Q: What is the target?

A: It is a bacterial protein containing an ArsR-type helix-turn-helix domain, and the binder is a nanobody. All structures here are modeled, so every effect on binding is a prediction, not a measurement.

Q: The target sequence is: MPLALDPLIHQETRLRIVALLAGLGEGAKAEFTWLKEALGLTEGNLSSHLQKLEEAGYVRVEKGFRGKRPKTWVALTPEGRAAYEAYRKALLDLLQGR

The starting nanobody is: EVQLVESGGGLVQPGGSLRLSCAASGFSIEFKQMSWVRQAPGKGLEWIGRIAGGNYTEYNPSLESLVTISRDNSKNTLYLQMNSLRAEDTATYYCARAKGYSDRNVGGLKYWGQGTTVTVSS

Where do they meet?

A: The target site spans a loop at Asp6 to Leu8, the stretch from Glu54 to Arg60, and Thr77 with the following helix, which carries Glu79. It mixes acidic and nonpolar patches. The nanobody approaches with its three binding loops, CDR1 to CDR3. Its numbering is sequential, not an antibody scheme.

Q: Round 1 gives the binder Phe31Gly and Gln33Leu in CDR1, with Arg104Asp and Asn105Asp in CDR3. What happens?

A: It scores far below the start, which remains the working design. Binder Phe31 had rested on target Asp6, Pro7 and Leu8, and binder Gln33 had hydrogen-bonded to the backbone at target Glu54. The variant cannot be placed reliably, so blaming the lost ring is only an inference.

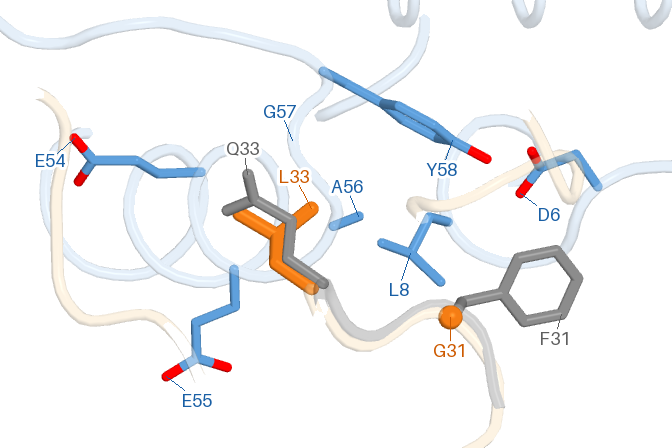
Phe31Gly and Gln33Leu overlaid on the earlier pose near target Asp6, Leu8 and Glu54, with old side chains gray, new ones orange and target residues blue. In every panel, a dashed line is a polar contact in that particular model; a bond that most other predictions lack is treated as absent in the text.

Q: What about round 2, Gly54Met in CDR2 and Gly100Tyr in CDR3?

A: It scores about level, and neither substitution is kept. Binder Met54 retains the backbone hydrogen bond to target Tyr58 and adds packing against Ala4 and Asp6. Binder Tyr100 leans on target Glu54, but binder Phe31 loses target Asp6. Extra contact brings no clear gain here.

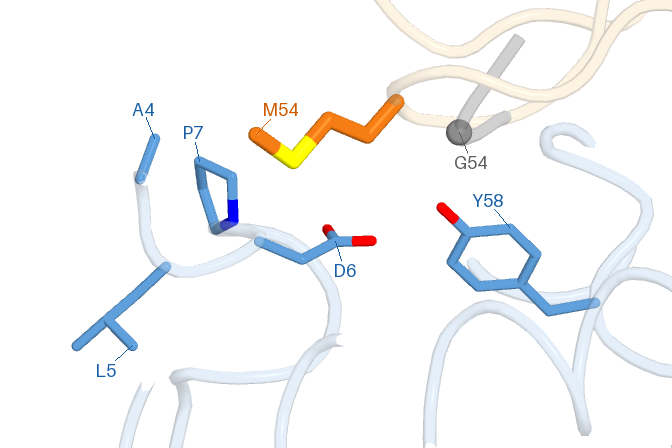
Gly54Met beside target Ala4, Asp6 and Tyr58.

Q: Round 3 combines Phe31Met with Arg104Asp and Gly107Trp in CDR3. How does it fare?

A: Predicted binding is much weaker, and the start stays. Of these positions, only 31 had steady target contacts. With no dependable pose for the variant, the cause is unclear.

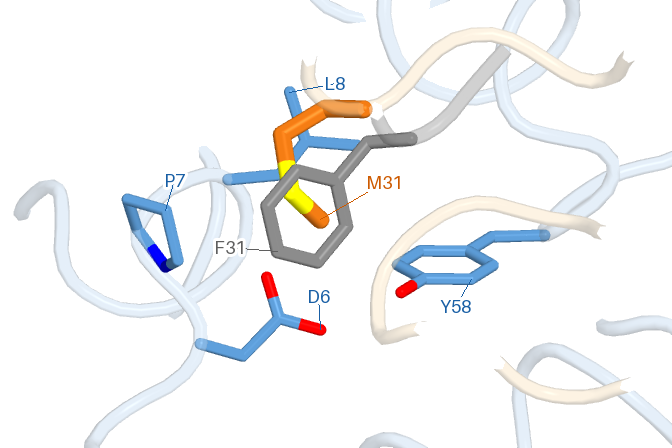
Phe31Met near target Asp6, Pro7 and Leu8.

Q: And round 4, Phe31Met with Tyr56Ile and Glu58Ala in CDR2?

A: This scores above the start and becomes the working design. Binder Met31 lies against target Pro7 and Leu8, without Asp6. Binder Ile56 reaches target Ala82 and Ala83 as well as Glu79, a plausible match of nonpolar surfaces. Binder Ala58 grazes target Glu79, so removing an acid there may ease repulsion. Meanwhile, binder Gln33 loses its bond to target Glu54 and its packing against Ala56, and binder Tyr101 loses its hydrogen bond to target Glu79. No single substitution can take the credit.

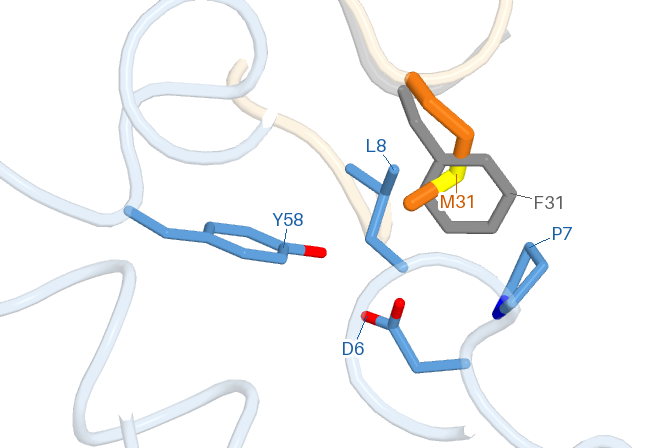
Phe31Met with target Pro7, Leu8 and Tyr58.

Q: Round 5 brings Gln33Leu, plus Ala98Ser, Ser102Val and Gly107Trp in CDR3. What follows?

A: It is predicted to bind more tightly, and all four carry forward. Like glutamine, binder Leu33 bonds backbone to backbone with target Glu55 and covers Gly57, neither of which requires a polar side chain. The three CDR3 positions have no lasting target contact before or after. Binder Tyr101, however, regains its hydrogen bond and packing with target Glu79, perhaps through a change in loop shape.

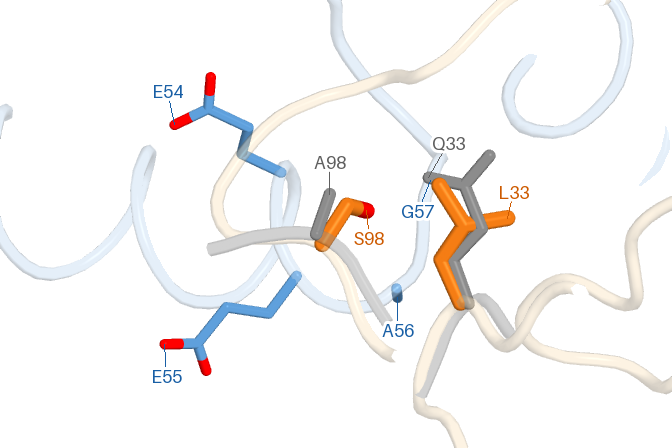
Gln33Leu and Ala98Ser near target Glu54 to Gly57.

Q: What do Lys32Phe in CDR1 and Gly53Thr in CDR2 do in round 6?

A: The pair scores far below the working design and is dropped. Binder Lys32 had only brushed the target, while the backbone of binder Gly53 had hydrogen-bonded to target Ala56 and Tyr58. A branched side chain might disturb that close approach, though no trustworthy pose shows it.

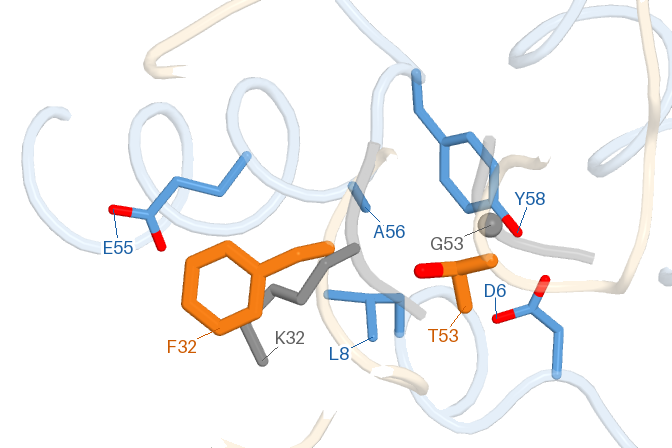
Gly53Thr and Lys32Phe near target Glu55, Ala56 and Tyr58.

Q: Round 7 tries Met31Phe, Leu33Gln and, in CDR3, Lys99Ser. What is the result?

A: Much weaker binding is predicted, so nothing is kept. Binder Phe31 touches target Pro7 and Leu8 but misses Tyr58, which methionine reaches in the working design. Binder Gln33 matches leucine's contacts, position 99 stays marginal, and binder Tyr101 stops packing against target Glu79. Either loss could contribute.

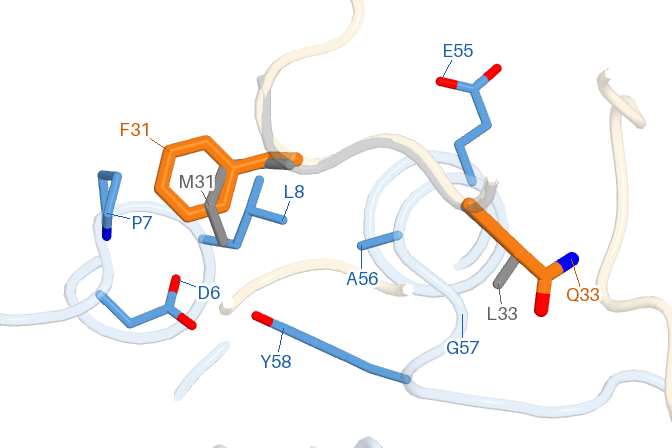
Met31Phe and Leu33Gln beside target Pro7, Leu8, Glu55 and Tyr58.

Q: And round 8, with Met31Phe, Leu33Met, and Asp103Gly and Asn105Thr in CDR3?

A: It scores far below the working design, which stands. Binder Phe31 again misses target Tyr58, while binder Met33 preserves leucine's contacts. Neither CDR3 position engages the target steadily, although binder Asp103 formed a salt bridge with target Arg60 in the starting design.

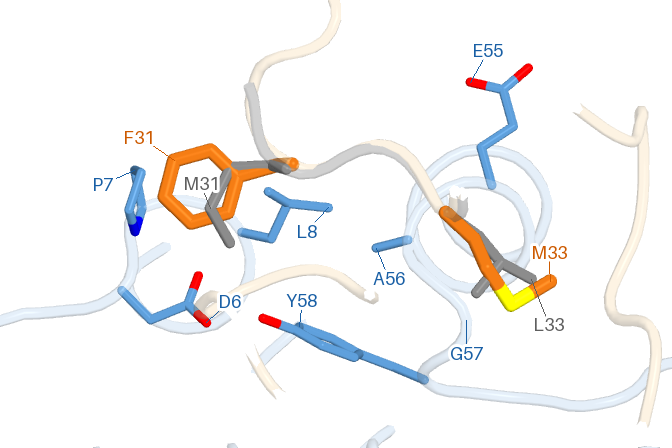
Met31Phe and Leu33Met near target Pro7, Leu8, Gly57 and Tyr58.

Q: How does round 9 go, with Met31Phe, Ile56Pro and, in CDR3, Lys110Glu?

A: The variant is expected to bind far more weakly and is set aside. Binder Pro56 keeps target Glu79 but gives up Ala82 and Ala83, and binder Phe31 lacks target Tyr58. Position 110 has no steady contact either way. Thinner packing at both patches may explain the drop.

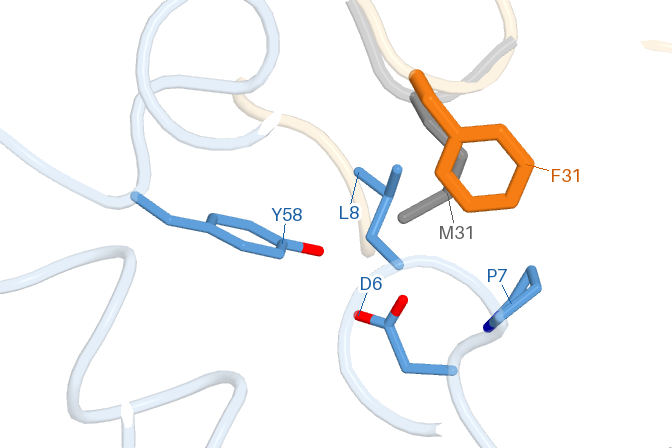
Met31Phe beside target Pro7, Leu8 and Tyr58.

Q: Round 10 pairs Leu33Gln with Ile56Pro. What happens?

A: It scores far below the working design and is discarded. No reliable pose emerges. Proline restricts the backbone and previously lost contact with target Ala82 and Ala83, making it a suspect, but its effect is not isolated.

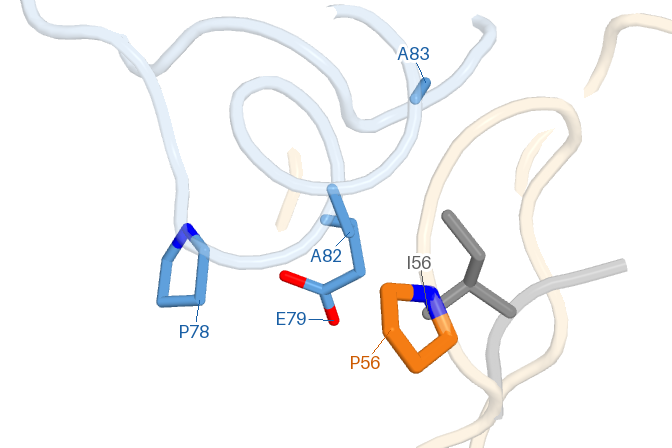
Ile56Pro overlaid on the earlier pose near target Glu79, Ala82 and Ala83.

Q: What of round 11, with Leu33Ser, Ala52Pro in CDR2 and Arg97Ala in CDR3?

A: Predicted binding weakens sharply, leaving the working design unchanged. Binder Leu33 had covered target Gly57, binder Ala52 had rested against target Glu79, and binder Arg97 had grazed target Glu55. With all three loops altered and placement uncertain, the causes cannot be separated.

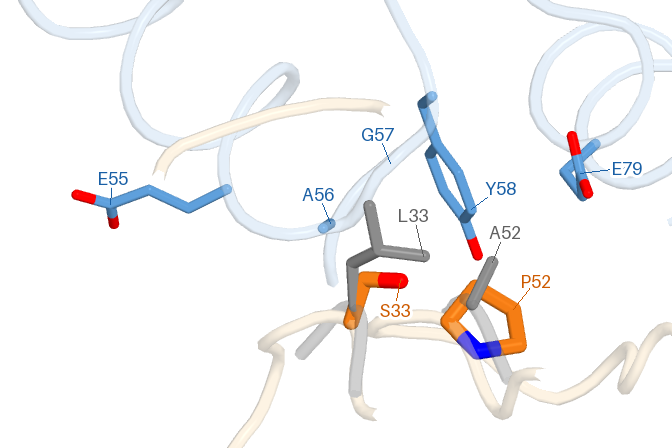
Leu33Ser and Ala52Pro near target Glu55, Gly57 and Glu79.

Q: Round 12 combines Met31Phe, Leu33Met, Ile56Pro and Arg104Asp. How does it compare?

A: It scores far below the working design and is not retained. The first three replace side chains that packed against the target's Pro7 loop, Gly57 and Glu79 helix, respectively. The model is too uncertain to show what their replacements do.

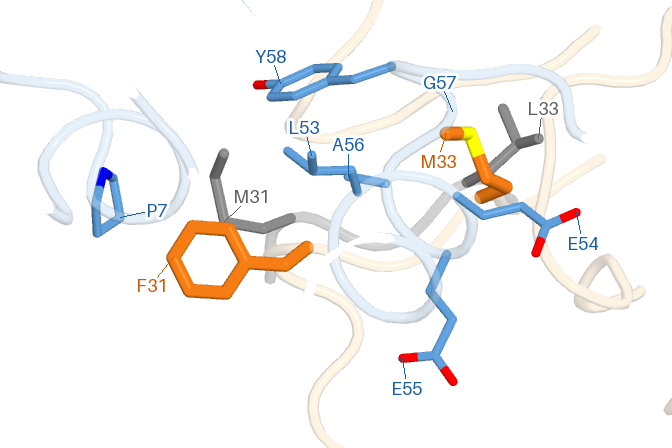
Met31Phe and Leu33Met overlaid on the earlier pose near target Pro7, Glu55 and Tyr58.

Q: And Leu33His, Gly53Trp, Ile56Lys and, in CDR3, Tyr101Ser for round 13?

A: They are predicted to make binding much weaker, and none is kept. Binder Tyr101 had lain against target Gly57, Arg60, Thr77 and Glu79. Serine is probably too short to span that surface, and tryptophan may crowd position 53, but there is no credible pose to check.

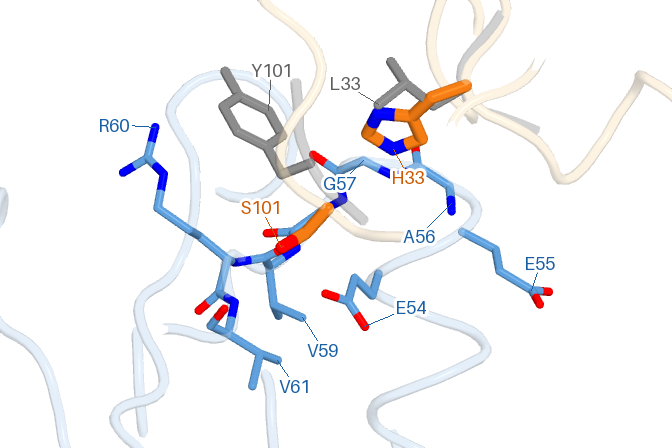
Tyr101Ser and Leu33His overlaid on the earlier pose near target Glu55, Gly57 and Arg60.

Q: Round 14 uses Leu33Asp, Gly53Lys, Gly100Val and Tyr101Thr. What is predicted?

A: It scores far below the working design, which continues. Its placement is unresolved. Binder Asp33 would put negative charge near target Glu54 and Glu55, and binder Thr101 keeps a hydroxyl but lacks the reach that let tyrosine bond to target Glu79. Both are possible costs.

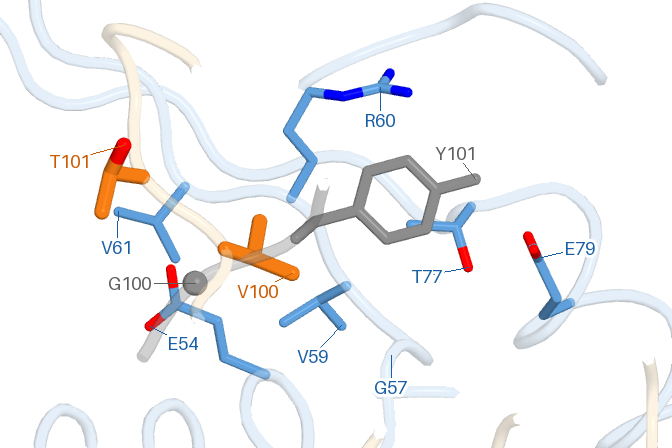
Tyr101Thr and Gly100Val overlaid on the earlier pose near target Glu54, Arg60 and Glu79.

Q: What about round 15, with Met31Phe, Asn55Gly in CDR2, Ile56Tyr and Trp107Gly?

A: It is predicted to bind more weakly and is dropped. Binder Tyr56 meets the same target residues as isoleucine, and positions 55 and 107 have no steady contact before or after. The visible loss is again between binder position 31 and target Tyr58, though indirect effects may count too.

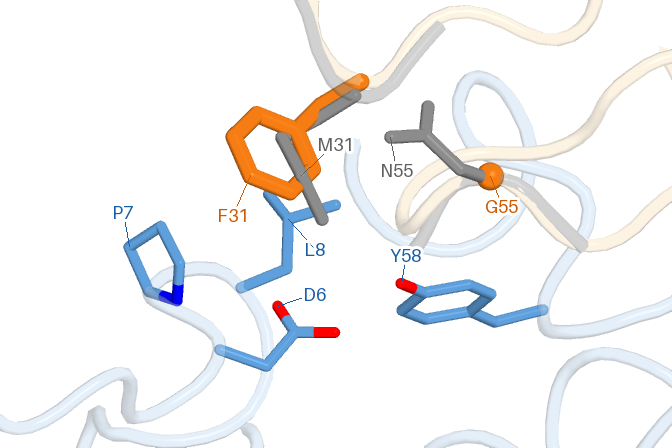
Met31Phe and Asn55Gly with target Pro7, Leu8 and Tyr58.

Q: Round 16 pairs Leu33His with Tyr101Arg. How does that do?

A: It scores far below the working design, so both are left behind. No convincing pose forms. Arginine might seem suited to target Glu79, but the tyrosine it replaces also lay against target Arg60, where another positive charge could be repelled. The histidine may share responsibility.

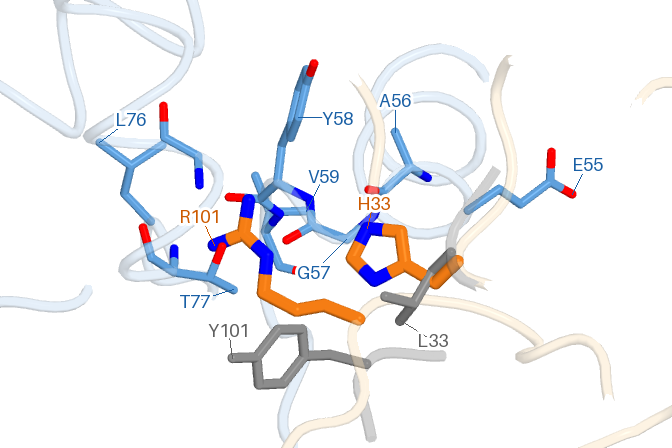
Tyr101Arg and Leu33His overlaid on the earlier pose near target Glu55, Gly57 and Thr77.

Q: And Met31Ser with Gly53Ser in round 17?

A: Far weaker binding is expected, and the working design holds. Binder Ser31 only skims target Leu8, Glu55 and Ala56, where methionine had packed against Pro7, Leu8 and Tyr58. Binder Ser53 keeps both backbone hydrogen bonds and adds packing against target Ala56 and Tyr58. That points tentatively to the lost nonpolar bulk at position 31.

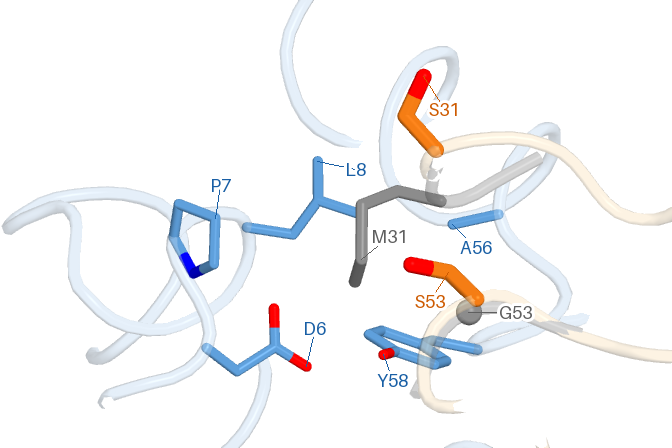
Met31Ser and Gly53Ser near target Pro7, Leu8, Ala56 and Tyr58.

Q: Round 18 makes Asp103Gly and Arg104Asp. What is the outcome?

A: It scores above the working design and replaces it. Neither binder position holds a steady target contact before or after, so direct contacts do not explain the gain. Altered CDR3 flexibility or charge is one possibility.

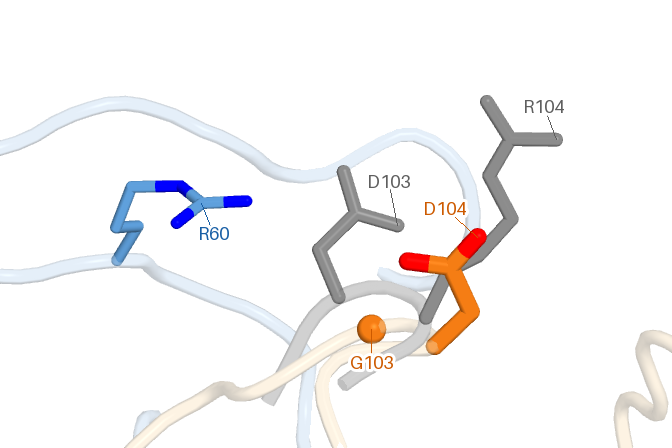
Asp103Gly and Arg104Asp with target Arg60.

Q: Round 19 tries Leu33Arg, Arg50Lys in CDR2, Arg97Lys and Tyr101His. What happens?

A: The variant is predicted to bind much more weakly and is not adopted. In the working design, binder Arg50 and Arg97 form salt bridges with target Glu79 and Glu55, respectively. Lysine keeps the charge but changes reach and bonding geometry, and histidine is shorter than tyrosine. Without a reliable pose, any of the four could be responsible.

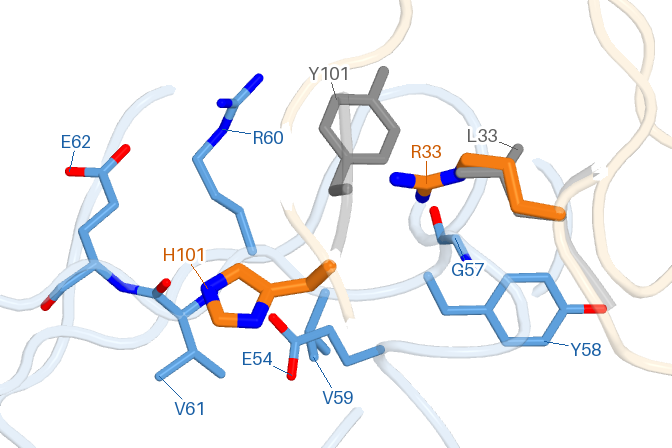
Tyr101His and Leu33Arg overlaid on the earlier pose near target Glu54, Gly57 and Arg60.

Q: Which design is best overall?

A: The one from round 18, which also carries the substitutions from rounds 4 and 5. It scores far above the start, with moderate confidence in its modeled interface.

Its sequence is: EVQLVESGGGLVQPGGSLRLSCAASGFSIEMKLMSWVRQAPGKGLEWIGRIAGGNITAYNPSLESLVTISRDNSKNTLYLQMNSLRAEDTATYYCARSKGYVGDNVWGLKYWGQGTTVTVSS

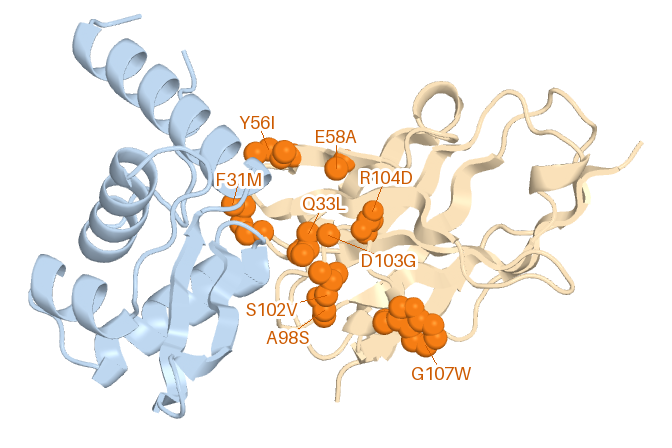
The whole final complex, with the target pale blue, the binder pale orange and side chains that differ from the start as orange spheres.

Q: What does this target want from a binder?

A: The predictions favor nonpolar side chains at three binder positions: methionine at 31 against target Pro7 and Leu8, leucine at 33 over target Gly57, and isoleucine at 56 against target Glu79, Ala82 and Ala83. They also favor keeping binder Tyr101, whose ring spans the site while it hydrogen-bonds to target Glu79, and binder Arg50 and Arg97 opposite target Glu79 and Glu55. The binder's small Ala52 rests against target Glu79, while its Gly53 and Gly54 supply backbone bonds to target Ala56 and Tyr58.

They disfavor combinations that shrink position 31 to glycine or serine or restore its phenylalanine, put charge at 33, place proline at 52 or 56, enlarge Gly53, or replace Tyr101. These preferences all come from grouped substitutions, and context matters: the three that score far below the start in round 3 are all present in the best design.